The binder covers a mostly helical surface of a tetratricopeptide repeat protein from Microbulbifer, along with the neighbouring loops. Aromatic side chains are plentiful there, interspersed with polar and charged ones. All structures and binding effects described here come from computer prediction, not laboratory measurement.

The target sequence is: MRLSFAEFDQDPEKGWRPFYEKRCFGAAQELLSMYIERNPGVAKKNFMLNFHAGQMCAFTGDYEAAETYFRKSYSGRVSSWSNWDAFVDANIAFINSDISDLERAKSKIEQQVTITEGAYPNFPSHLYGKKINLDVVKAFMACIGKSYSIAYHDCRI

The starting binder, 64 residues long, is: MTDKEYLEILKAEIRRIMNDPDLKDSVKKEKLKRAVVIYLNMRPGGGKPEEQAELVLKSIIKEL

Predicted starting complex, target first:
């Protein structure tokens, strides 16, 4: 893969995302694994690649591989806006059906600040008052014990 | 809304913020970083690390 990080990971028409949109999670996982192997410097700088590889593994039901990738996606930082490491914890807790760890992660994400009313007028107004990733973690709570795909896609409140 | 539509909305926010003559550069940087985090949060396939937002922003600005 010769695509840049932004092209591979973020572009809706290039990298792995077209396969994800078709629910071809195995193909998306293989693409992410191959990109990471061929571009280790990019993967080291952009731990979101490991997170997305973990997600695709989880969507296929391979929770052992998913957890390995998720554990490589920690930032080591905390932010009042986006507590990324708490979100990684939530994903690992969900695939292990660990209610205690999931509740702890949810509590940390609930401490994040909300998206401020009117701050970004081109963005949809329904985003105001929400907290980054909280919708996903609530879905994990509601559907703990079900598949990652059901929880992530079908349990949003 | 599609991923492509969300990206165009983000680009519009980036242009608005960068071109605001009343914002200090440090305020522009912080607003742009947060806009990217919100954009990443709107998309399926998760992962909204604030640390990575600057790298994503840099890539998008090259395309403007």
């Amino acid at each position: 893969m010769r695509l840049s990080f932004a092209e591979f990971d973020q572009d809706p028409e290039k990298g792995w995302r077209p396969f994800y949109e078709k629910r071809c999670f195995g193909a998306a996982q293989e693409l992410l694994s191959m990109y990471i192997e061929r571009n280790p410097g990019v993967a080291k700088k952009n731990f979101m690649l490991n997170f997305h590889a973990g997600q695709m593994c989880a969507f296929t039901g391979d929770y052992e591989a998913a957890e390995t990738y998720f554990r490589k996606s920690y930032s080591g930082r905390v932010s009042s806006w986006s507590n990324w490491d708490a979100f990684v914890d939530a994903n690992i807790a969900f695939i292990n059906s660990d209610i205690s760890d999931l509740e702890r992660a949810k509590s940390k994400i609930e401490q994040q600040v909300t998206i401020t009313e009117g701050a970004y007028p081109n963005f949809p107004s329904h985003l105001y008052g929400k907290k980054i990733n909280l919708d996903v973690v609530k879905a994990f709570m509601a559907c703990i014990g079900k598949s990652y795909s059901i929880a992530y896609h079908d349990c949003r409140i | 809304m599609t991923d492509k539509e969300y990206l165009e909305i983000l680009k519009a926010e980036i242009r608005r913020i960068m071109n605001d003559p009343d914002l200090k550069d440090s305020v522009k940087k912080e607003k742009l970083k947060r806009a990217v985090v919100i954009y990443l949060n709107m998309r399926p396939g998760g992962g909204k690390p604030e640390e990575q937002a600057e790298l994503v922003l840099k890539s998008i600005i090259k395309e403007l």

The binder has three helices, with a glycine-rich loop joining the second and third. Each design mutates the reference, the highest-ranked binder so far, and is compared with it.

The first design is K4M/G45E. Binder Lys4 forms a salt bridge with target Glu13, and the backbone of binder Gly45 hydrogen-bonds to target His52 and Tyr152. The predicted effect is strongly negative, and no reliable pose emerges. Losing the charge pair or crowding the loop could be responsible.

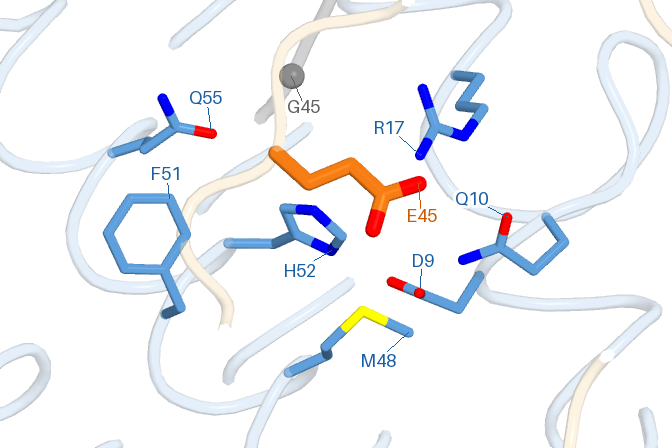
G45E overlaid on the reference pose near target Met48, His52 and Gln55, with the old side chain gray, the new one orange and target residues blue. Here and below, any dashes link polar atoms that lie close in one sampled model; the text goes by what most predictions agree on, which may be fewer bonds.

In D3E/G47K, the binder's Asp3 rests on target Pro12 near the like-charged Glu21, while its Gly47 only grazes target Met48, Trp84 and Phe87. This design ranks far lower, with its placement uncertain. Glutamate keeps the charge repulsion, and lysine may fit poorly among those greasy side chains.

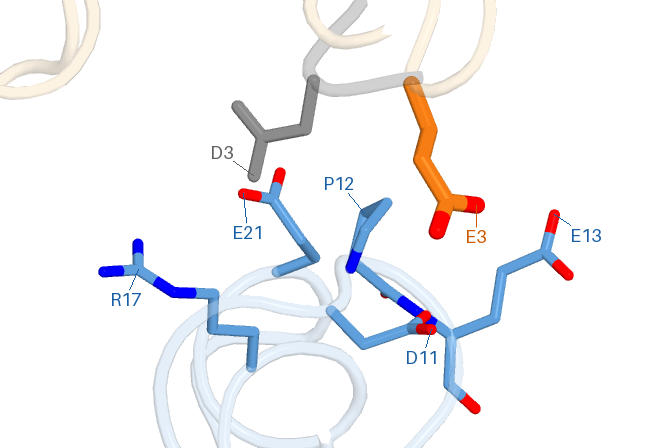
D3E overlaid on the reference pose near target Pro12 and Glu21.

Next comes A35L/R43Y. Binder Ala35 sits against target Tyr120 and Phe123, and binder Arg43 hydrogen-bonds to target Gln10 while lying against Arg17. The pair is expected to hurt badly and yields no dependable complex. Leucine may be too large, or tyrosine may miss arginine's hydrogen bonds.

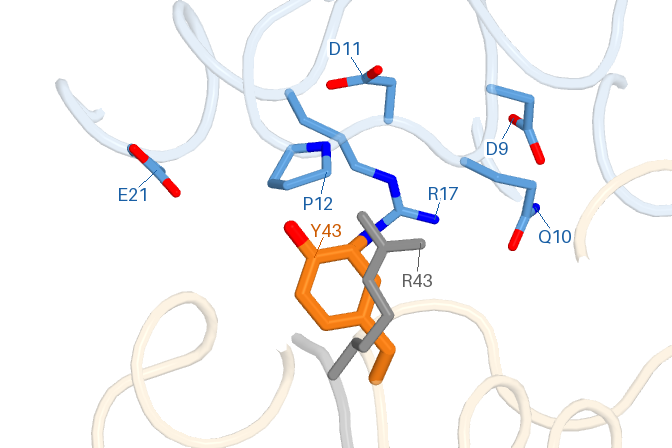
R43Y beside target Gln10 and Arg17.

K31R/R43E replaces that arginine again, along with binder Lys31, whose backbone hydrogen-bonds to target Tyr120. It is a much poorer predicted binder, with no trustworthy pose. Glutamate might have complemented target Arg17, but both replacements of Arg43 could lose the bonds to Gln10. Neither is tested alone.

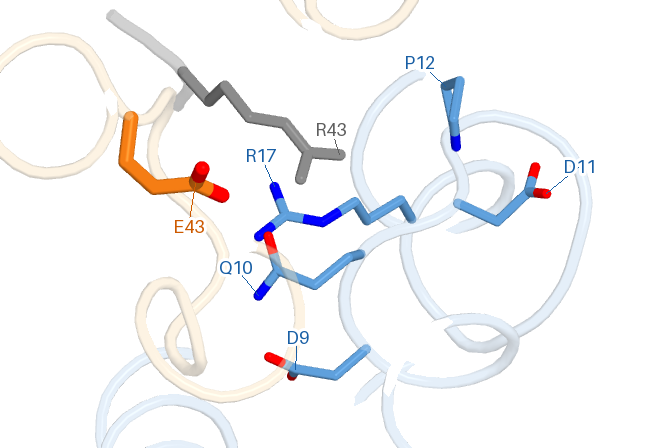
R43E overlaid on the reference pose near target Gln10 and Arg17.

V37I/G47L enlarges binder Val37, which touches target Trp81 and Ile132, and the lightly contacting Gly47. The modelled interaction gets weaker, and the pose is unresolved. With both lysine and leucine appearing in lower-ranked designs, position 47 may need glycine's flexibility, though the accompanying mutations cloud that inference.

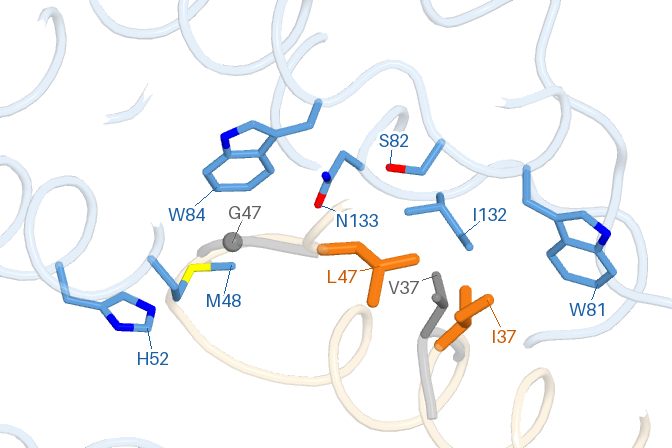
V37I/G47L among target Met48, Trp81, Trp84 and Ile132.

R34S/N41L alters the second helix, where binder Arg34 leans on target Trp81 and binder Asn41 touches target Ile132 and hydrogen-bonds to the Asn133 backbone. The design ranks far lower and cannot be placed confidently. Serine probably covers less of the tryptophan, and leucine's side chain cannot hydrogen-bond.

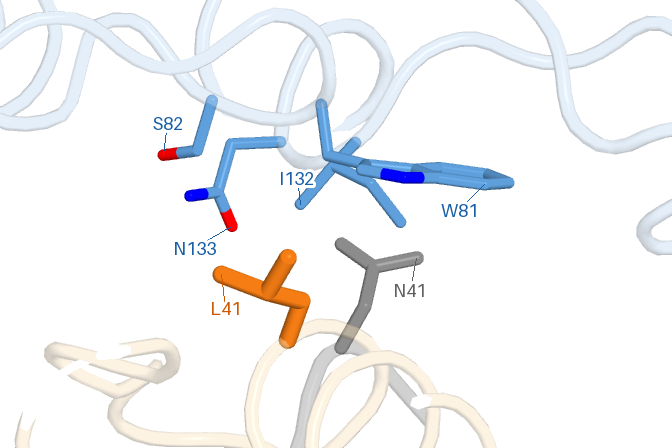
N41L near target Ile132 and Asn133.

G46Q changes a single binder glycine whose backbone hydrogen-bonds to target Tyr152. The predicted effect is negative, with no settled pose. Glycine allows backbone angles that other residues resist, and this loop may rely on them.

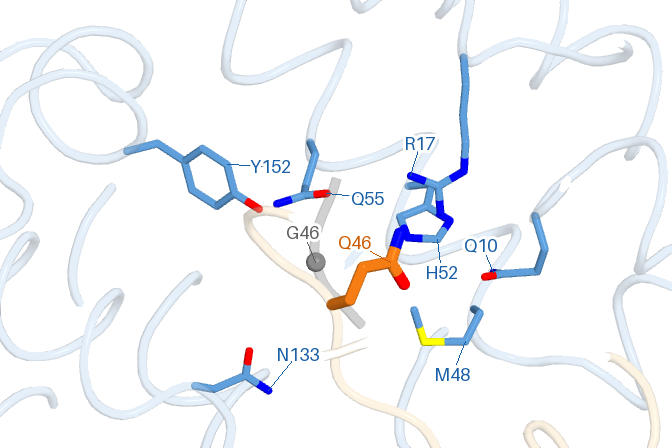
G46Q near target His52, Gln55 and Tyr152.

E50T replaces binder Glu50, a hydrogen-bond partner of target Ser79. The modelled interaction gets much weaker, and the binder's position is uncertain. Threonine may be too short to reach the serine.

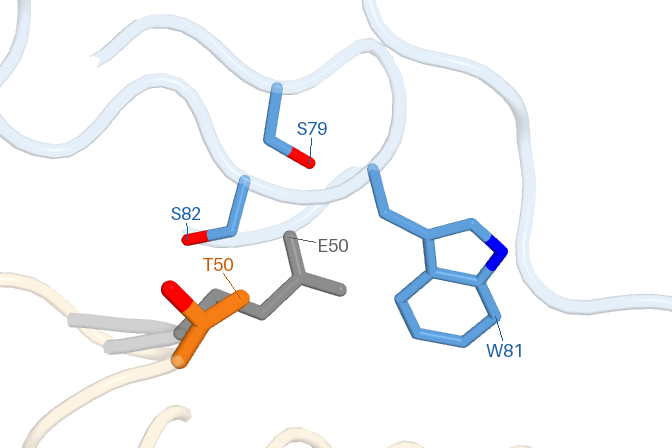
E50T overlaid on the reference pose near target Ser79, Trp81 and Ser82.

K4E/I9V reverses the charge of binder Lys4, the partner of target Glu13, and trims binder Ile9, which lies on target Asn122 and Phe123. It is expected to hurt, and gives no reliable complex. Repulsion from Glu13 and reduced packing are both plausible causes.

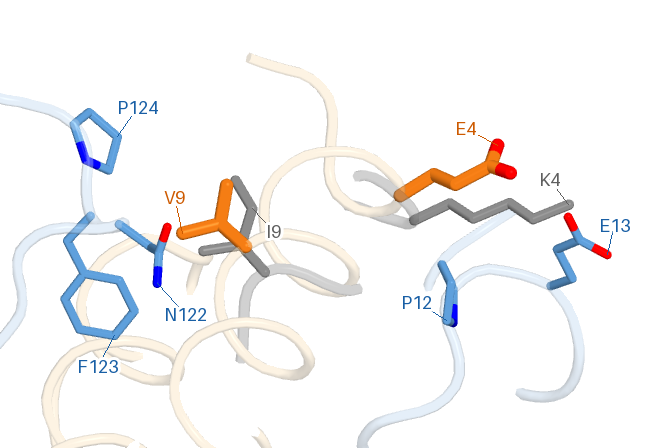
K4E/I9V near target Glu13, Asn122 and Phe123.

E50N returns to the binder glutamate that bonds with target Ser79. This design ranks lower, again without a dependable pose. Asparagine and threonine are both polar but shorter and uncharged, suggesting that glutamate's reach or charge matters.

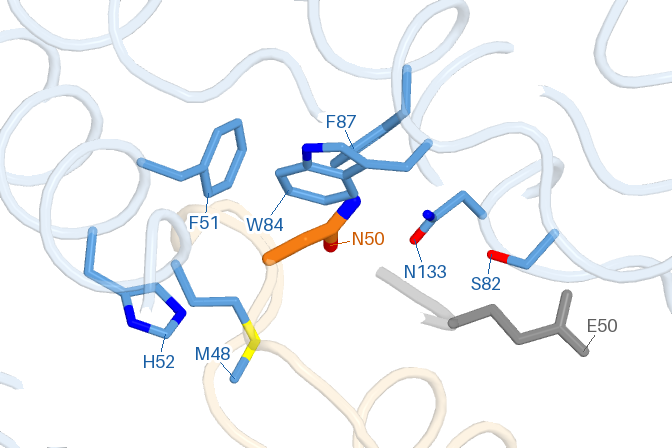
E50N overlaid on the reference pose, with target Ser82, Trp84 and Asn133.

N41Y puts an aromatic ring in place of binder Asn41, which contacts target Ile132 and the Asn133 backbone. It is a better predicted binder and becomes the reference. Tyr41 lies against target Ile132, Asn133 and Asp135 and hydrogen-bonds to Asp135. The ring probably adds packing while its hydroxyl supplies a polar tip, which the earlier leucine lacked. The binder loop also trades backbone bonds, gaining one to target Gln55 and losing others.

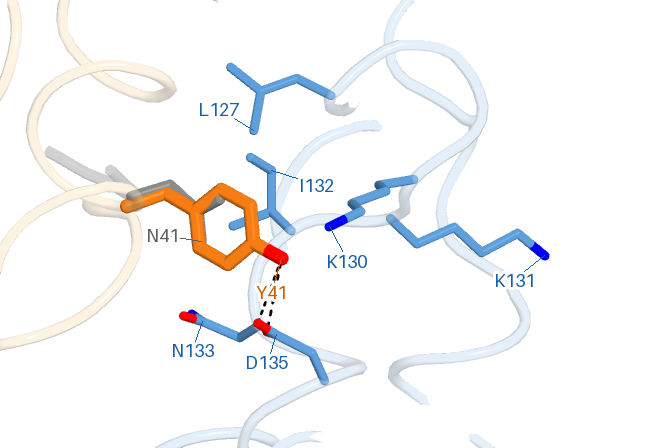
N41Y beside target Ile132, Asn133 and Asp135.

E13M removes the binder's Glu13, which nestles among target Tyr120, Asn122 and Phe123 and hydrogen-bonds to Asn122's backbone and side chain. The predicted effect is sharply negative, leaving no credible pose. Methionine has similar length, so the lost polar bonds are the likely cause.

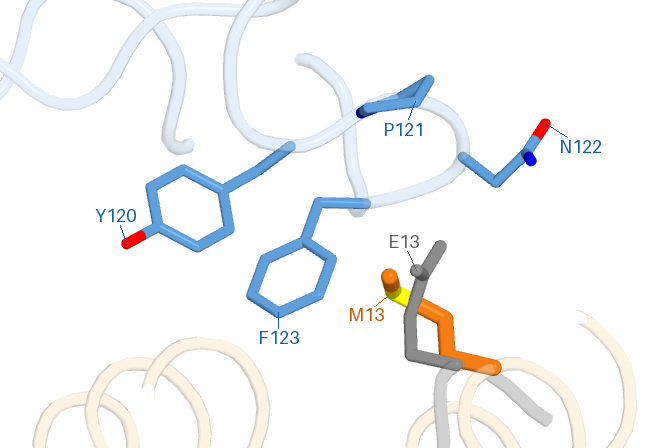
E13M beside target Tyr120, Asn122 and Phe123.

L40A/K48I changes binder Leu40, which merely brushes target Gln10, and binder Lys48, which now rests on target Met48. The modelled interaction gets stronger, and both mutations join the reference. Ala40 and Ile48 keep the same partners. The binder loop regains backbone bonds to target Arg17 and His52, although the bond to Gln55 and binder Glu51's salt bridge with target Arg77 disappear. Isoleucine may suit the nonpolar methionine, but neither mutation can be credited alone.

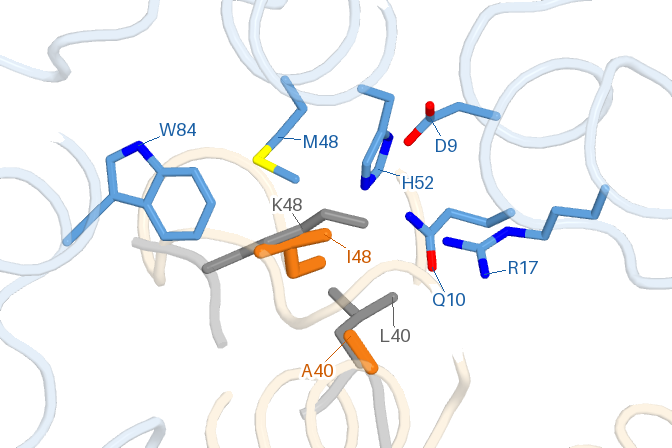
L40A/K48I near target Gln10, Met48 and Trp84.

R34E reverses the charge of the binder arginine lying on target Trp81. The ranking is essentially unchanged, so the reference keeps arginine. Glu34 touches and hydrogen-bonds to target Tyr120 instead, perhaps offsetting lost packing on Trp81 and Ile132.

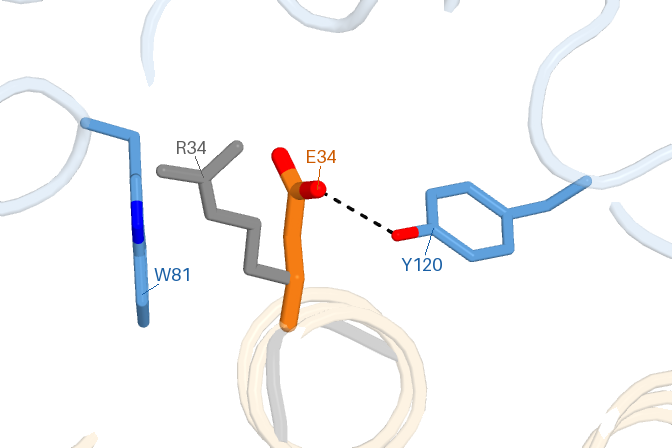
R34E with target Trp81 and Tyr120.

A40L/E51Q restores leucine at binder position 40, barely in reach of target Gln10, and neutralizes binder Glu51, which lies against target Arg77. It is a poorer predicted binder. Leu40 still makes little contact, while Gln51 hydrogen-bonds to Arg77. That bond may not replace the attraction of opposite charges, or leucine may disturb the nearby loop, which loses its bond to target His52.

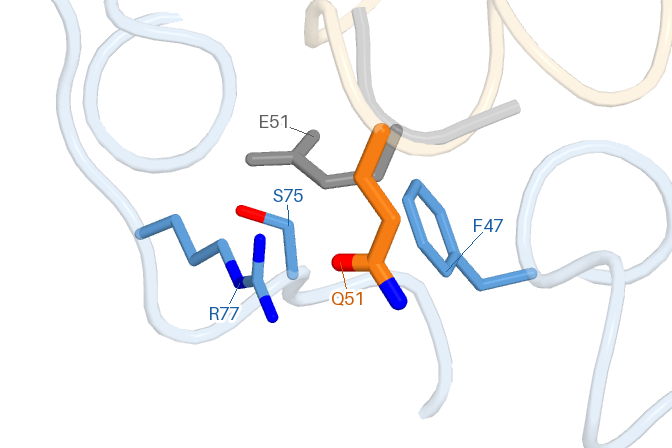
E51Q near target Phe47, Ser75 and Arg77.

K31Y/P49K replaces binder Lys31, with its backbone bond to target Tyr120, and binder Pro49, seated against target Phe47, Met48 and Trp84. The design ranks far lower. Tyr31 preserves the backbone bond, but Lys49 touches target Ser75 and Trp84 and leaves Phe47 and Met48. Losing proline's compact, rigid fit is the likelier explanation, though it is not isolated.

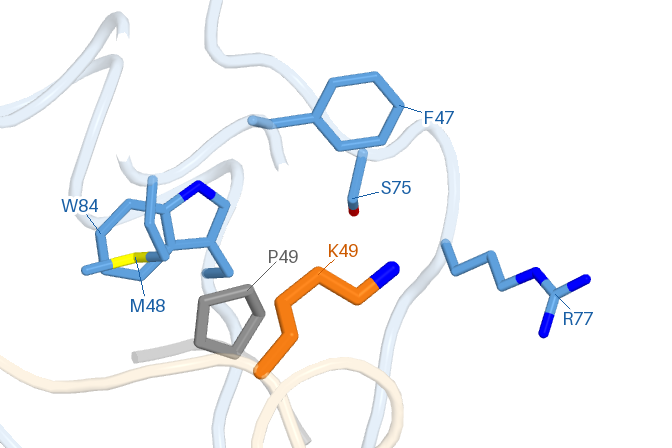
P49K among target Phe47, Met48, Ser75 and Trp84.

L7K/Q52L changes binder Leu7, which touches target Pro12, and binder Gln52, which packs against and hydrogen-bonds to target Asn46, Phe47 and Met48. The pair is expected to help, and both mutations are kept. Lys7 still touches Pro12 and adds a salt bridge to target Asp11. Leu52 gives up the hydrogen bonds but packs against target Phe5, Asn46 and Phe47. Either the charge pair or the nonpolar contact could account for the gain.

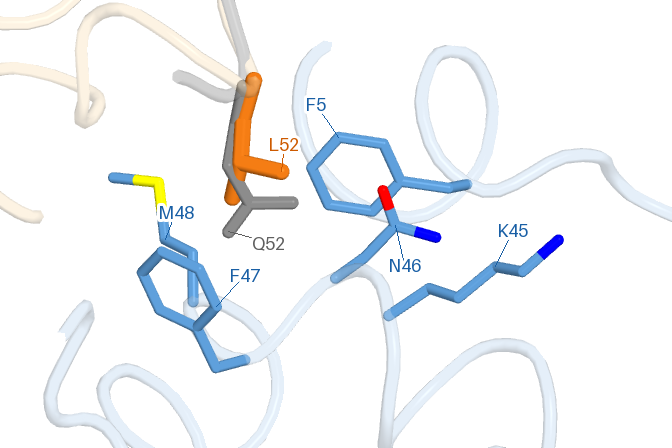
Q52L among target Phe5, Asn46 and Phe47.

That design is the best overall. It carries L7K/L40A/N41Y/K48I/Q52L, ranks far above the start and has a confidently predicted interface.

Its sequence is: MTDKEYKEILKAEIRRIMNDPDLKDSVKKEKLKRAVVIYAYMRPGGGIPEELAELVLKSIIKEL

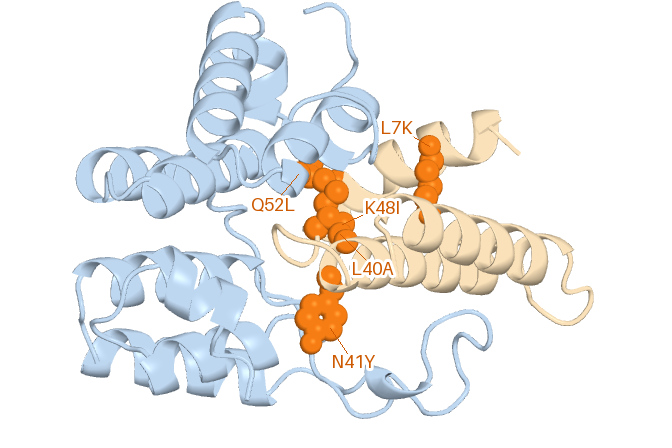
The final complex, with the target pale blue, the binder pale orange and side chains that differ from the start as orange spheres.

The predictions favor a binder that covers the target's nonpolar patches and meets the polar groups beside them. The clearest evidence, from single mutations, supports tyrosine at binder position 41 reaching target Asp135, glutamate at 13 for target Asn122, glutamate at 50 for target Ser79, and glycine at 46. Binder Ala35, Ile38 and Met42 cover the patch around target Phe123, while position 34 tolerates either arginine or glutamate.

Paired mutations give more tentative support to nonpolar Ile48, Pro49 and Leu52 on the binder, facing target Phe5, Phe47, Met48 and Trp84, and to a small residue at binder position 40. They also favor binder lysines at 4 and 7 opposite target Glu13 and Asp11, binder Glu51 opposite target Arg77, and binder Arg43 beside target Gln10. The modelled results argue against adding bulk to the binder's loop glycines, replacing its Pro49 with lysine, or stripping the charge from its interface glutamates.